# Side-chain replacements in a minibinder against Ribonuclease 3

## The starting design

The target is Ribonuclease 3, an enzyme that cleaves double-stranded RNA; the sequence used may be a single domain of it.

Target sequence: MLKKFITQYWEKLAKSMLDPPQDPKTSLQEWTQKNKLPLPEYELVKQTGPAHNPEFTISVCIEDYGKVSACASSKKIAEQKAAELMLEKIGKDASV

Starting design, a helical minibinder of 91 residues: SEKERKELLKEMAEAFKEVLKIVRKVPSDSPEYEIRIRMLMNMMVEEFEKVATKEEVAEFDKILEEMKKNRVEIKERMQNFINFIEKIANR

The two are predicted to dock like this:
Amino acid sequence: MLKKFITQYWEKLAKSMLDPPQDPKTSLQEWTQKNKLPLPEYELVKQTGPAHNPEFTISVCIEDYGKVSACASSKKIAEQKAAELMLEKIGKDASV
Amino acid sequence: SEKERKELLKEMAEAFKEVLKIVRKVPSDSPEYEIRIRMLMNMMVEEFEKVATKEEVAEFDKILEEMKKNRVEIKERMQNFINFIEKIANR
Repeated sequence: MLKKFITQYWEKLAKSMLDPPQDPKTSLQEWTQKNKLPLPEYELVKQTGPAHNPEFTISVCIEDYGKVSACASSKKIAEQKAAELMLEKIGKDASV
Repeated sequence: SEKERKELLKEMAEAFKEVLKIVRKVPSDSPEYEIRIRMLMNMMVEEFEKVATKEEVAEFDKILEEMKKNRVEIKERMQNFINFIEKIANR
């Protein structure tokens, strides 16, 4: 009975985490809160390109983990990409 | 007790085997899924560390560092982690 409960817990967690793509900004925020760090800070570094085809460069900074940047055709997408890159950096530097 | 600790490690390994079955069904070519699998494995390792001795954690850390050095894929890192848990549970 206990073994079945533990297995069901981990199976449910795995299915939840591997559902269709979750918002990476939310994932990064949750990670910082779990690790007792300040919330991620996003900053527009620059905007380039013509008005009909702009390129936004957004950085995200986390205390003790530094800063990463990403580019995209909108601020929202650039922020999502920056969050994804930071999550990848955290995963490579601190853990498995 | 040590007997209870070893039983917990065995139960953990069994649960983590089921997790790995789910992980192996997920597409391997997505950076987002790879990030989520890494986050999931970190949670699994954190739970293992609550039950393992300091010596067992240090032994796993060496294995993990070697896997990182050899660029072992995350799904295989998870498999090797589970194999390690079973190894120490049966000592």

All structures here are models, and every change in binding is computed rather than measured.

Binder helices 1 and 2 form most of the interface. On helix 1, Ala15, Phe16, Val19 and Ile22 lie along the target's N-terminal helix, from Ile6 to Lys15. On helix 2, Leu40 and Met43 cover target Trp10, Leu13 and Met17, while Ile35 meets target Leu87. Binder Met41, Leu64, Lys68 and Arg77 gather around the target's C-terminal Val96. Each variant is made from, and compared with, the current lead, which at first is the starting design.

## Helix 1, the loop and helix 2

The variant E18V/V26Y/E32V is expected to be a stronger binder and becomes the current lead. On binder helix 1, Val18 keeps the packing against target Thr7 and Glu11 without placing a negative charge beside the latter. In the loop, Tyr26 still rests on target Leu18 and adds a hydrogen bond to Asp19. On helix 2, Val32 trades contact with target Pro21 and a hydrogen bond to the Gln22 backbone for packing on Gln22 and Pro24. Each change is plausibly helpful, but their contributions cannot be separated.

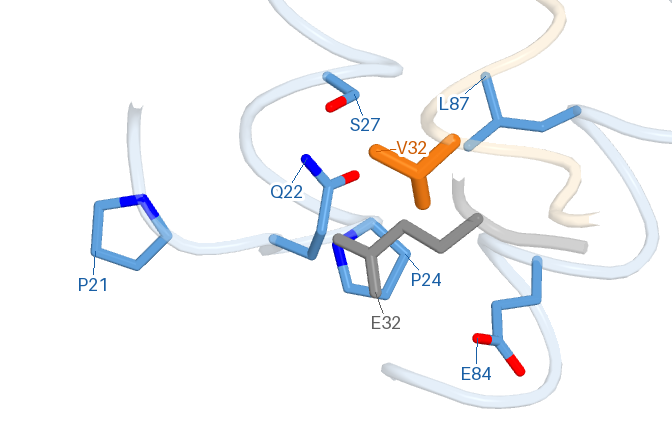
E32V near target Pro21, Gln22 and Pro24, with the old side chain in gray, the new one in orange and target residues in blue. These views use one predicted model apiece and draw its polar contacts as dashes; a bond that most other predictions lack is treated as absent in the text.

With V23W, predicted affinity decreases. Binder Val23, on helix 1, only grazes target Leu18, whereas the tryptophan packs on Met17 and Leu18 and hydrogen-bonds to the Ala14 backbone. However, binder Tyr26 loses its bond to target Asp19, and binder Ile22 and Val32 each lose a contact. The large ring may gain its place at its neighbours' expense.

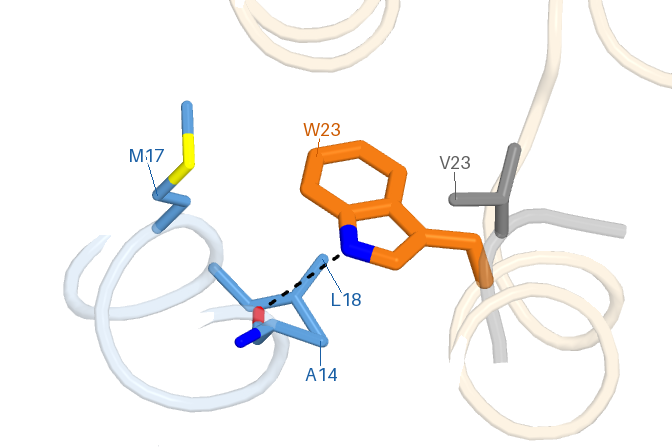
V23W beside target Ala14, Met17 and Leu18.

V19F/V32Y/M43L is expected to be a much weaker binder. In the current lead, Val19 lies on target Trp10 and Ala14, Val32 on Gln22 and Pro24, and Met43 on Trp10, Leu13 and Met17. The variant cannot be placed reliably on the target, so its contacts are unknown. Crowding by the two new aromatic rings is only a conjecture.

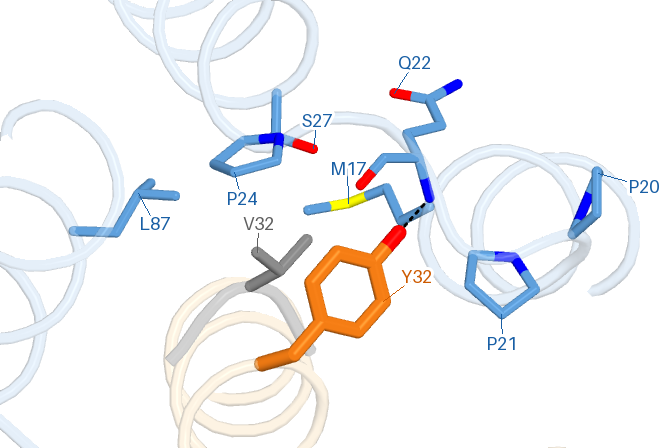
V32Y with target Pro21, Gln22, Pro24 and Leu87.

## The face of helix 2

I35Y/N42K is expected to enhance affinity greatly, and both replacements are carried forward. Binder Ile35 packs on target Trp31, Leu87 and Ile90; tyrosine keeps the first two and reaches Ser27 in place of Ile90. A ring with a polar tip seems well suited to this partly hydrophobic, partly polar surface. Binder Lys42 gives up the hydrogen bond from Asn42 to target Ser95 and only brushes Val96. The contacts thus point toward the tyrosine, although it is not tested alone.

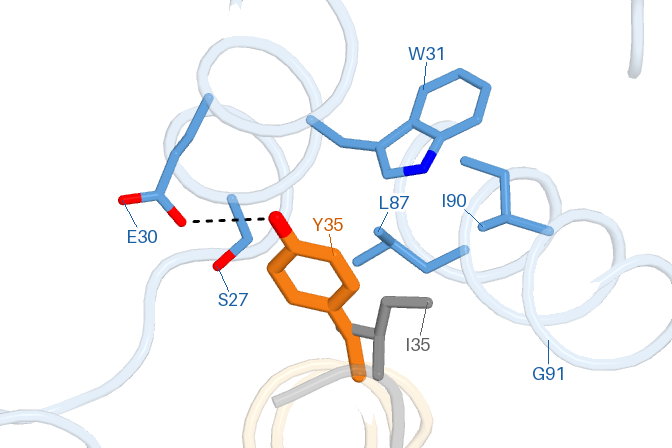
I35Y among target Ser27, Glu30, Trp31 and Leu87.

Predicted affinity decreases for Y33R/M43I. Binder Tyr33 packs on target Gln22, a contact that arginine gives up for a marginal approach to Leu18. Ile43 meets the same target residues as methionine (Trp10, Leu13 and Met17), but nearby binder Leu40 loses Trp10. Either the missing ring or the stiffer, branched isoleucine could be responsible.

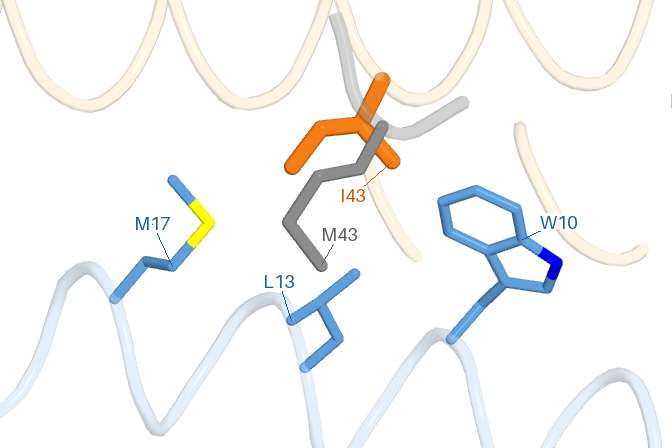
M43I against target Trp10, Leu13 and Met17.

E11R/Y33M is expected to reduce affinity sharply. On binder helix 1, Arg11 extends the contact with target Lys3 to Leu2 and Ile6, but puts a positive charge where a negative one adjoined that lysine. Binder Met33, like arginine before it, lets go of target Gln22, and binder Val32 loses Gln22 as well. The charge reversal and the loss of Tyr33 may both contribute.

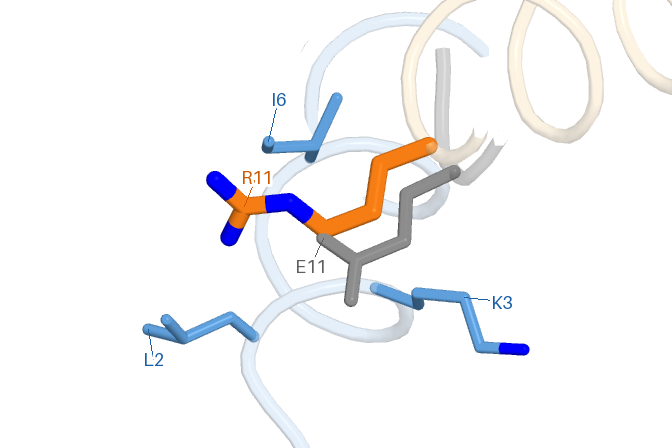
E11R next to target Leu2, Lys3 and Ile6.

## Helices 4, 1 and 2

Q79E leaves predicted affinity essentially unchanged and is not kept. Neither glutamine nor glutamate at this position on binder helix 4 makes lasting contact with the target, so the added charge apparently has little to act on.

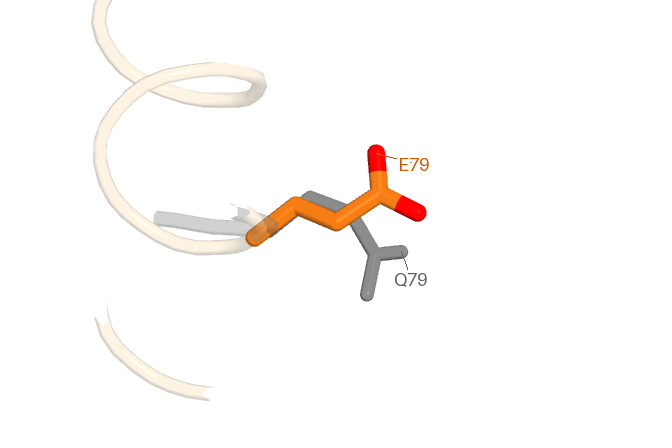
Q79E, with no target residue near enough to be drawn.

The helix 1 variant F16M/I22W is expected to be a weaker binder. Binder Phe16 packs on target Trp10, and methionine does not maintain that contact. Trp22 retains target Ala14 and Lys15 but, despite its size, loses the contact of Ile22 with Glu11. Binder Val19 and Met43 also lose target Ala14 and Met17, respectively, suggesting a poorer fit along the target helix.

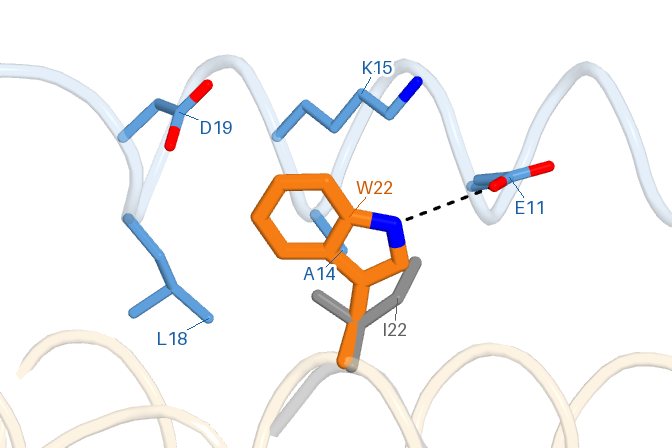
I22W alongside target Glu11, Ala14 and Lys15.

For L8M/Y35L, predicted affinity decreases steeply. Binder Leu8, on helix 1, is only marginally in contact with target Ile6, and methionine has no stable partner. Binder Leu35 returns to the isoleucine pattern, touching target Trp31, Leu87 and Ile90 but not Ser27. Because position 8 is peripheral, removal of the tyrosine is the likelier cause.

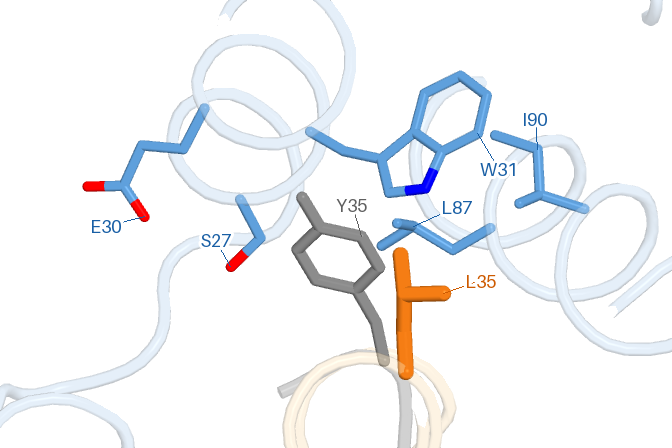
Y35L with target Ser27, Trp31, Leu87 and Ile90.

M39E is expected to enhance affinity, and this variant becomes the current lead. Binder Met39, on helix 2, by now makes only glancing contact with target Met17. Glutamate instead forms a salt bridge with target Lys34, so an underused hydrophobic side chain gives way to a complementary charge, which probably explains the gain. In this model binder Val32 also reaches target Leu87, and binder Tyr35 and Arg36 both engage target Glu30, by a hydrogen bond and a salt bridge respectively.

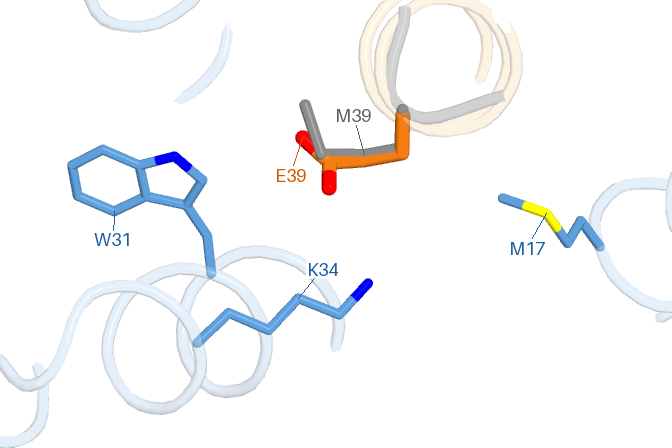
M39E near target Met17, Trp31 and Lys34.

## Around target Pro24, Leu18 and Val96

V32E/Y35I/E66K is expected to be a far weaker binder. Two of its replacements restore starting residues. Binder Glu32 keeps target Gln22 but loses Pro24 and Leu87, and brings its charge close to target Glu84. Binder Ile35 keeps target Trp31 and Leu87 but loses Ser27 and the bond to Glu30. Position 66 on helix 3 has no regular target partner with either charge, so the reversions probably dominate.

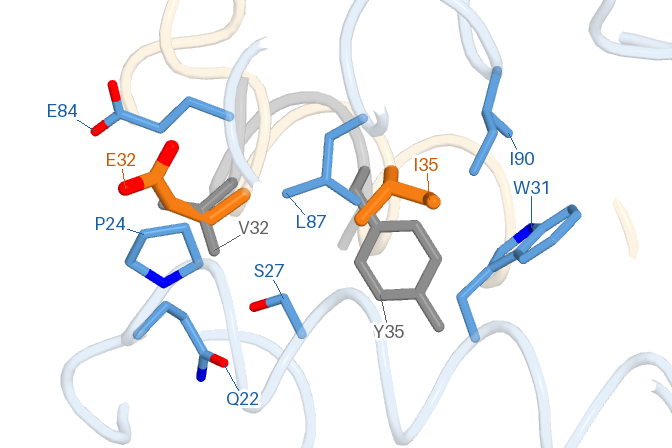
V32E/Y35I with target Gln22, Pro24, Ser27, Trp31, Glu84 and Leu87.

V32T/L64D is expected to reduce affinity substantially. Threonine resembles valine in shape, yet binder Thr32 scarcely reaches target Gln22 and Pro24 and no longer packs on Leu87. On binder helix 3, Asp64 abandons the contact of Leu64 with target Val96. Both replacements put polar groups at sites of nonpolar packing, and the salt bridge from binder Arg36 to target Glu30 also disappears.

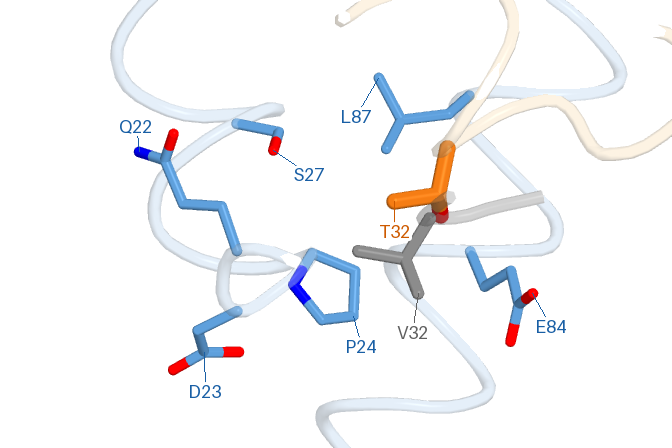
V32T near target Gln22, Pro24 and Leu87.

Predicted affinity decreases markedly with Y26L/Y35L/R77K. Binder Leu26 still packs on target Leu18 but cannot hydrogen-bond to Asp19. Binder Leu35 keeps only target Trp31, losing Ser27, Glu30 and Leu87. On helix 4, Lys77 preserves the arginine's hydrogen bond to the target Val96 backbone and adds packing there, which makes the two missing tyrosines the more probable explanation.

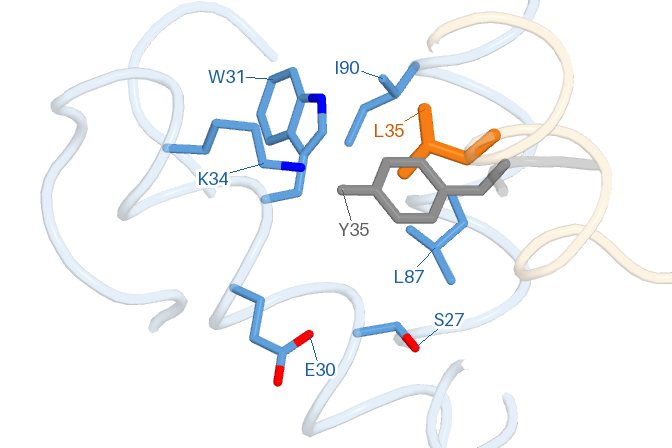
Y35L facing target Ser27, Glu30, Trp31 and Leu87.

Y26E/I74F is expected to be a much weaker binder. Binder Glu26 loses the hydrogen bond to target Asp19 and most of the contact with Leu18; a carboxylate is a poor match for both an acidic and a hydrophobic neighbour. On binder helix 4, Phe74 packs on target Val96 just as isoleucine does, so the contacts chiefly implicate the loop.

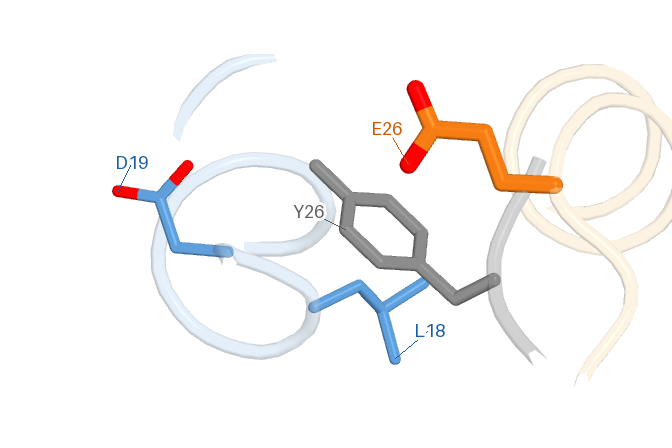
Y26E beside target Leu18 and Asp19.

## Along the target's N-terminal helix and around Trp31

With M43Q/R77N, predicted affinity stays about the same, and the current lead is retained. Binder Gln43 keeps target Trp10 but not Leu13 or Met17, and binder Asn77 loses the hydrogen bond to the target Val96 backbone. Binder Lys68 gains a bond to the target Asp93 backbone, but the contacts do not fully explain this tolerance. Neither Met43 nor Arg77 appears indispensable.

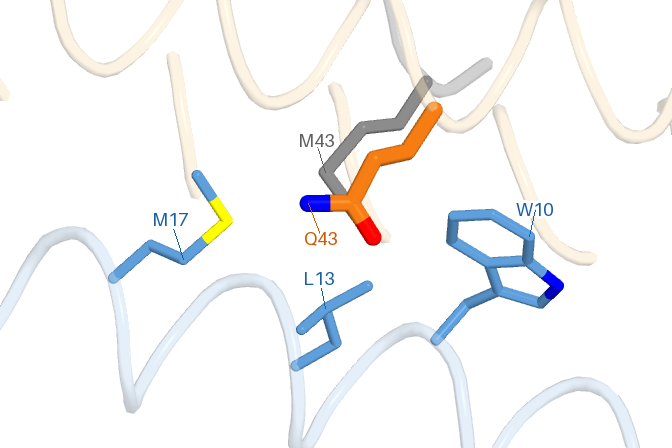
M43Q with target Trp10, Leu13 and Met17.

V18Q/Y35F is expected to reduce affinity. Binder Gln18 packs on target Thr7 and Glu11 as valine does, although binder Val19 and Ile22 both lose target Ala14. Binder Phe35 keeps target Trp31 and Leu87 and picks up Ile90, but loses Ser27 and, lacking a hydroxyl, the bond to Glu30. This suggests that the ring alone does not substitute for tyrosine, though Gln18 may share the cost.

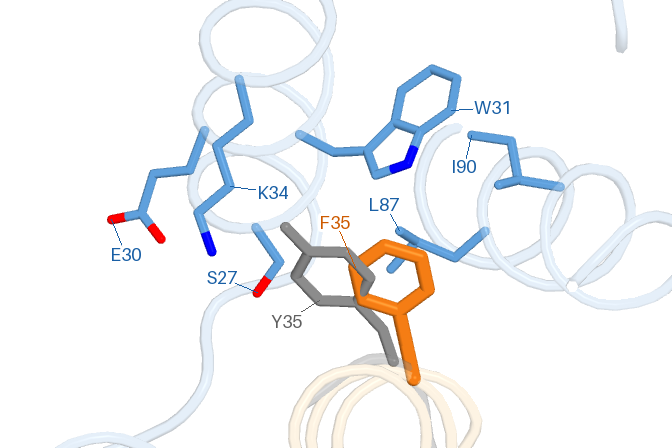
Y35F among target Ser27, Glu30, Trp31, Leu87 and Ile90.

For A15K, predicted affinity decreases. Binder Ala15 sits against target Ile6 and Thr7, and lysine keeps both while reaching Trp10. Further along helix 1, however, binder Val19 and Ile22 lose target Ala14. The small alanine probably lets the two helices lie closer together than a long, charged side chain does.

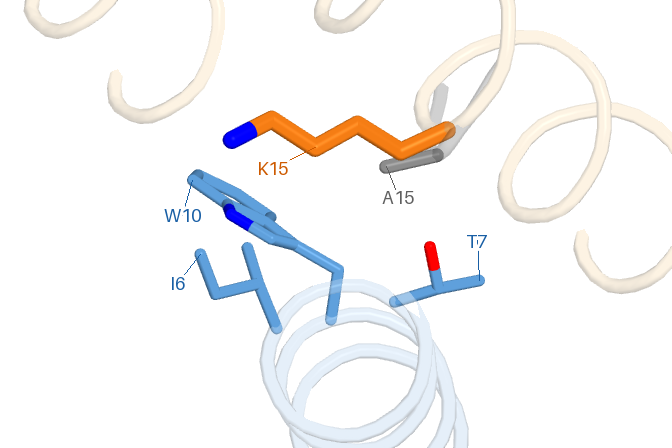
A15K against target Ile6, Thr7 and Trp10.

Y26F/P31A/E47L is expected to be a far weaker binder. Binder Phe26 packs on target Met17 and Leu18 but has no hydroxyl for Asp19. On helix 2, Ala31 and Leu47 keep their predecessors' contacts with target Glu84 and Trp10, respectively. Binder Tyr33 shifts from target Gln22 toward Leu18 and Asp19, and binder Arg36 loses its salt bridge with target Glu30. The missing hydroxyl may matter, as may the loss of a rigid proline near the start of the helix.

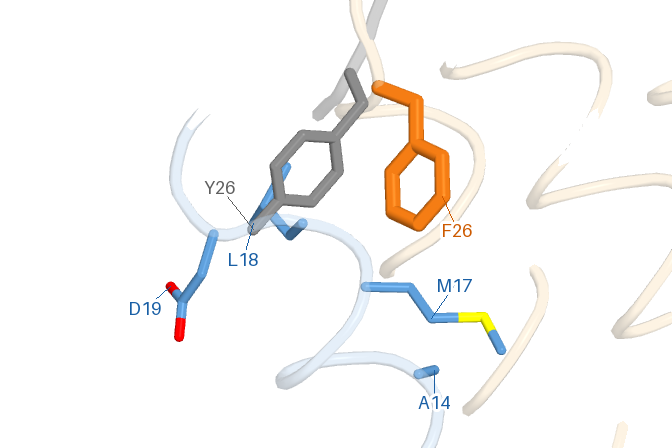
Y26F with target Met17, Leu18 and Asp19.

## The final design and what the target favors

The best design overall carries E18V/V26Y/E32V/I35Y/M39E/N42K. It is expected to be a much stronger binder than the starting design, and its interface is modelled with confidence.

Final sequence: SEKERKELLKEMAEAFKVVLKIVRKYPSDSPVYEYRIRELMKMMVEEFEKVATKEEVAEFDKILEEMKKNRVEIKERMQNFINFIEKIANR

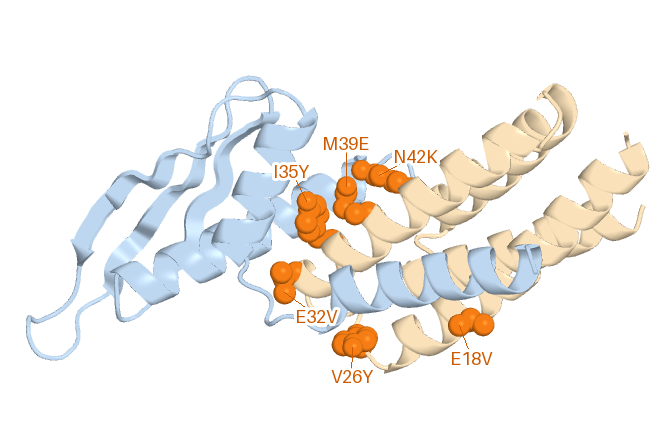
The whole final complex, with the target in pale blue, the binder in pale orange and side chains that differ from the start as orange spheres.

Along the target's N-terminal helix, the predictions favor a close-fitting hydrophobic face: small Ala15, aromatic Phe16, and aliphatic Val18, Val19, Ile22 and Leu40 on the binder, covering target Ile6 to Met17. Larger side chains at binder positions 15 and 23 lower predicted affinity even though they add contacts of their own.

The predictions also favor tyrosines that combine packing with a hydrogen bond to an acidic residue: binder Tyr26 at target Leu18 and Asp19, and binder Tyr35 at target Trp31, Leu87 and Glu30. Every variant removing either is predicted to bind less well, although each includes other replacements. The same holds for binder Tyr33 on target Gln22, and for Val32, a small nonpolar residue over target Pro24 and Leu87.

Among charged contacts, binder Glu39 opposite target Lys34 is the only gain shown by a single replacement, and binder Arg36 pairs with target Glu30. Around target Val96, nonpolar packing such as that of binder Leu64 seems worth retaining, while positions 43, 77 and 79 show some tolerance. The predictions argue against extra bulk between the helices, loss of the tyrosine hydroxyls, and like charges facing target Lys3, Glu11, Asp19 or Glu84.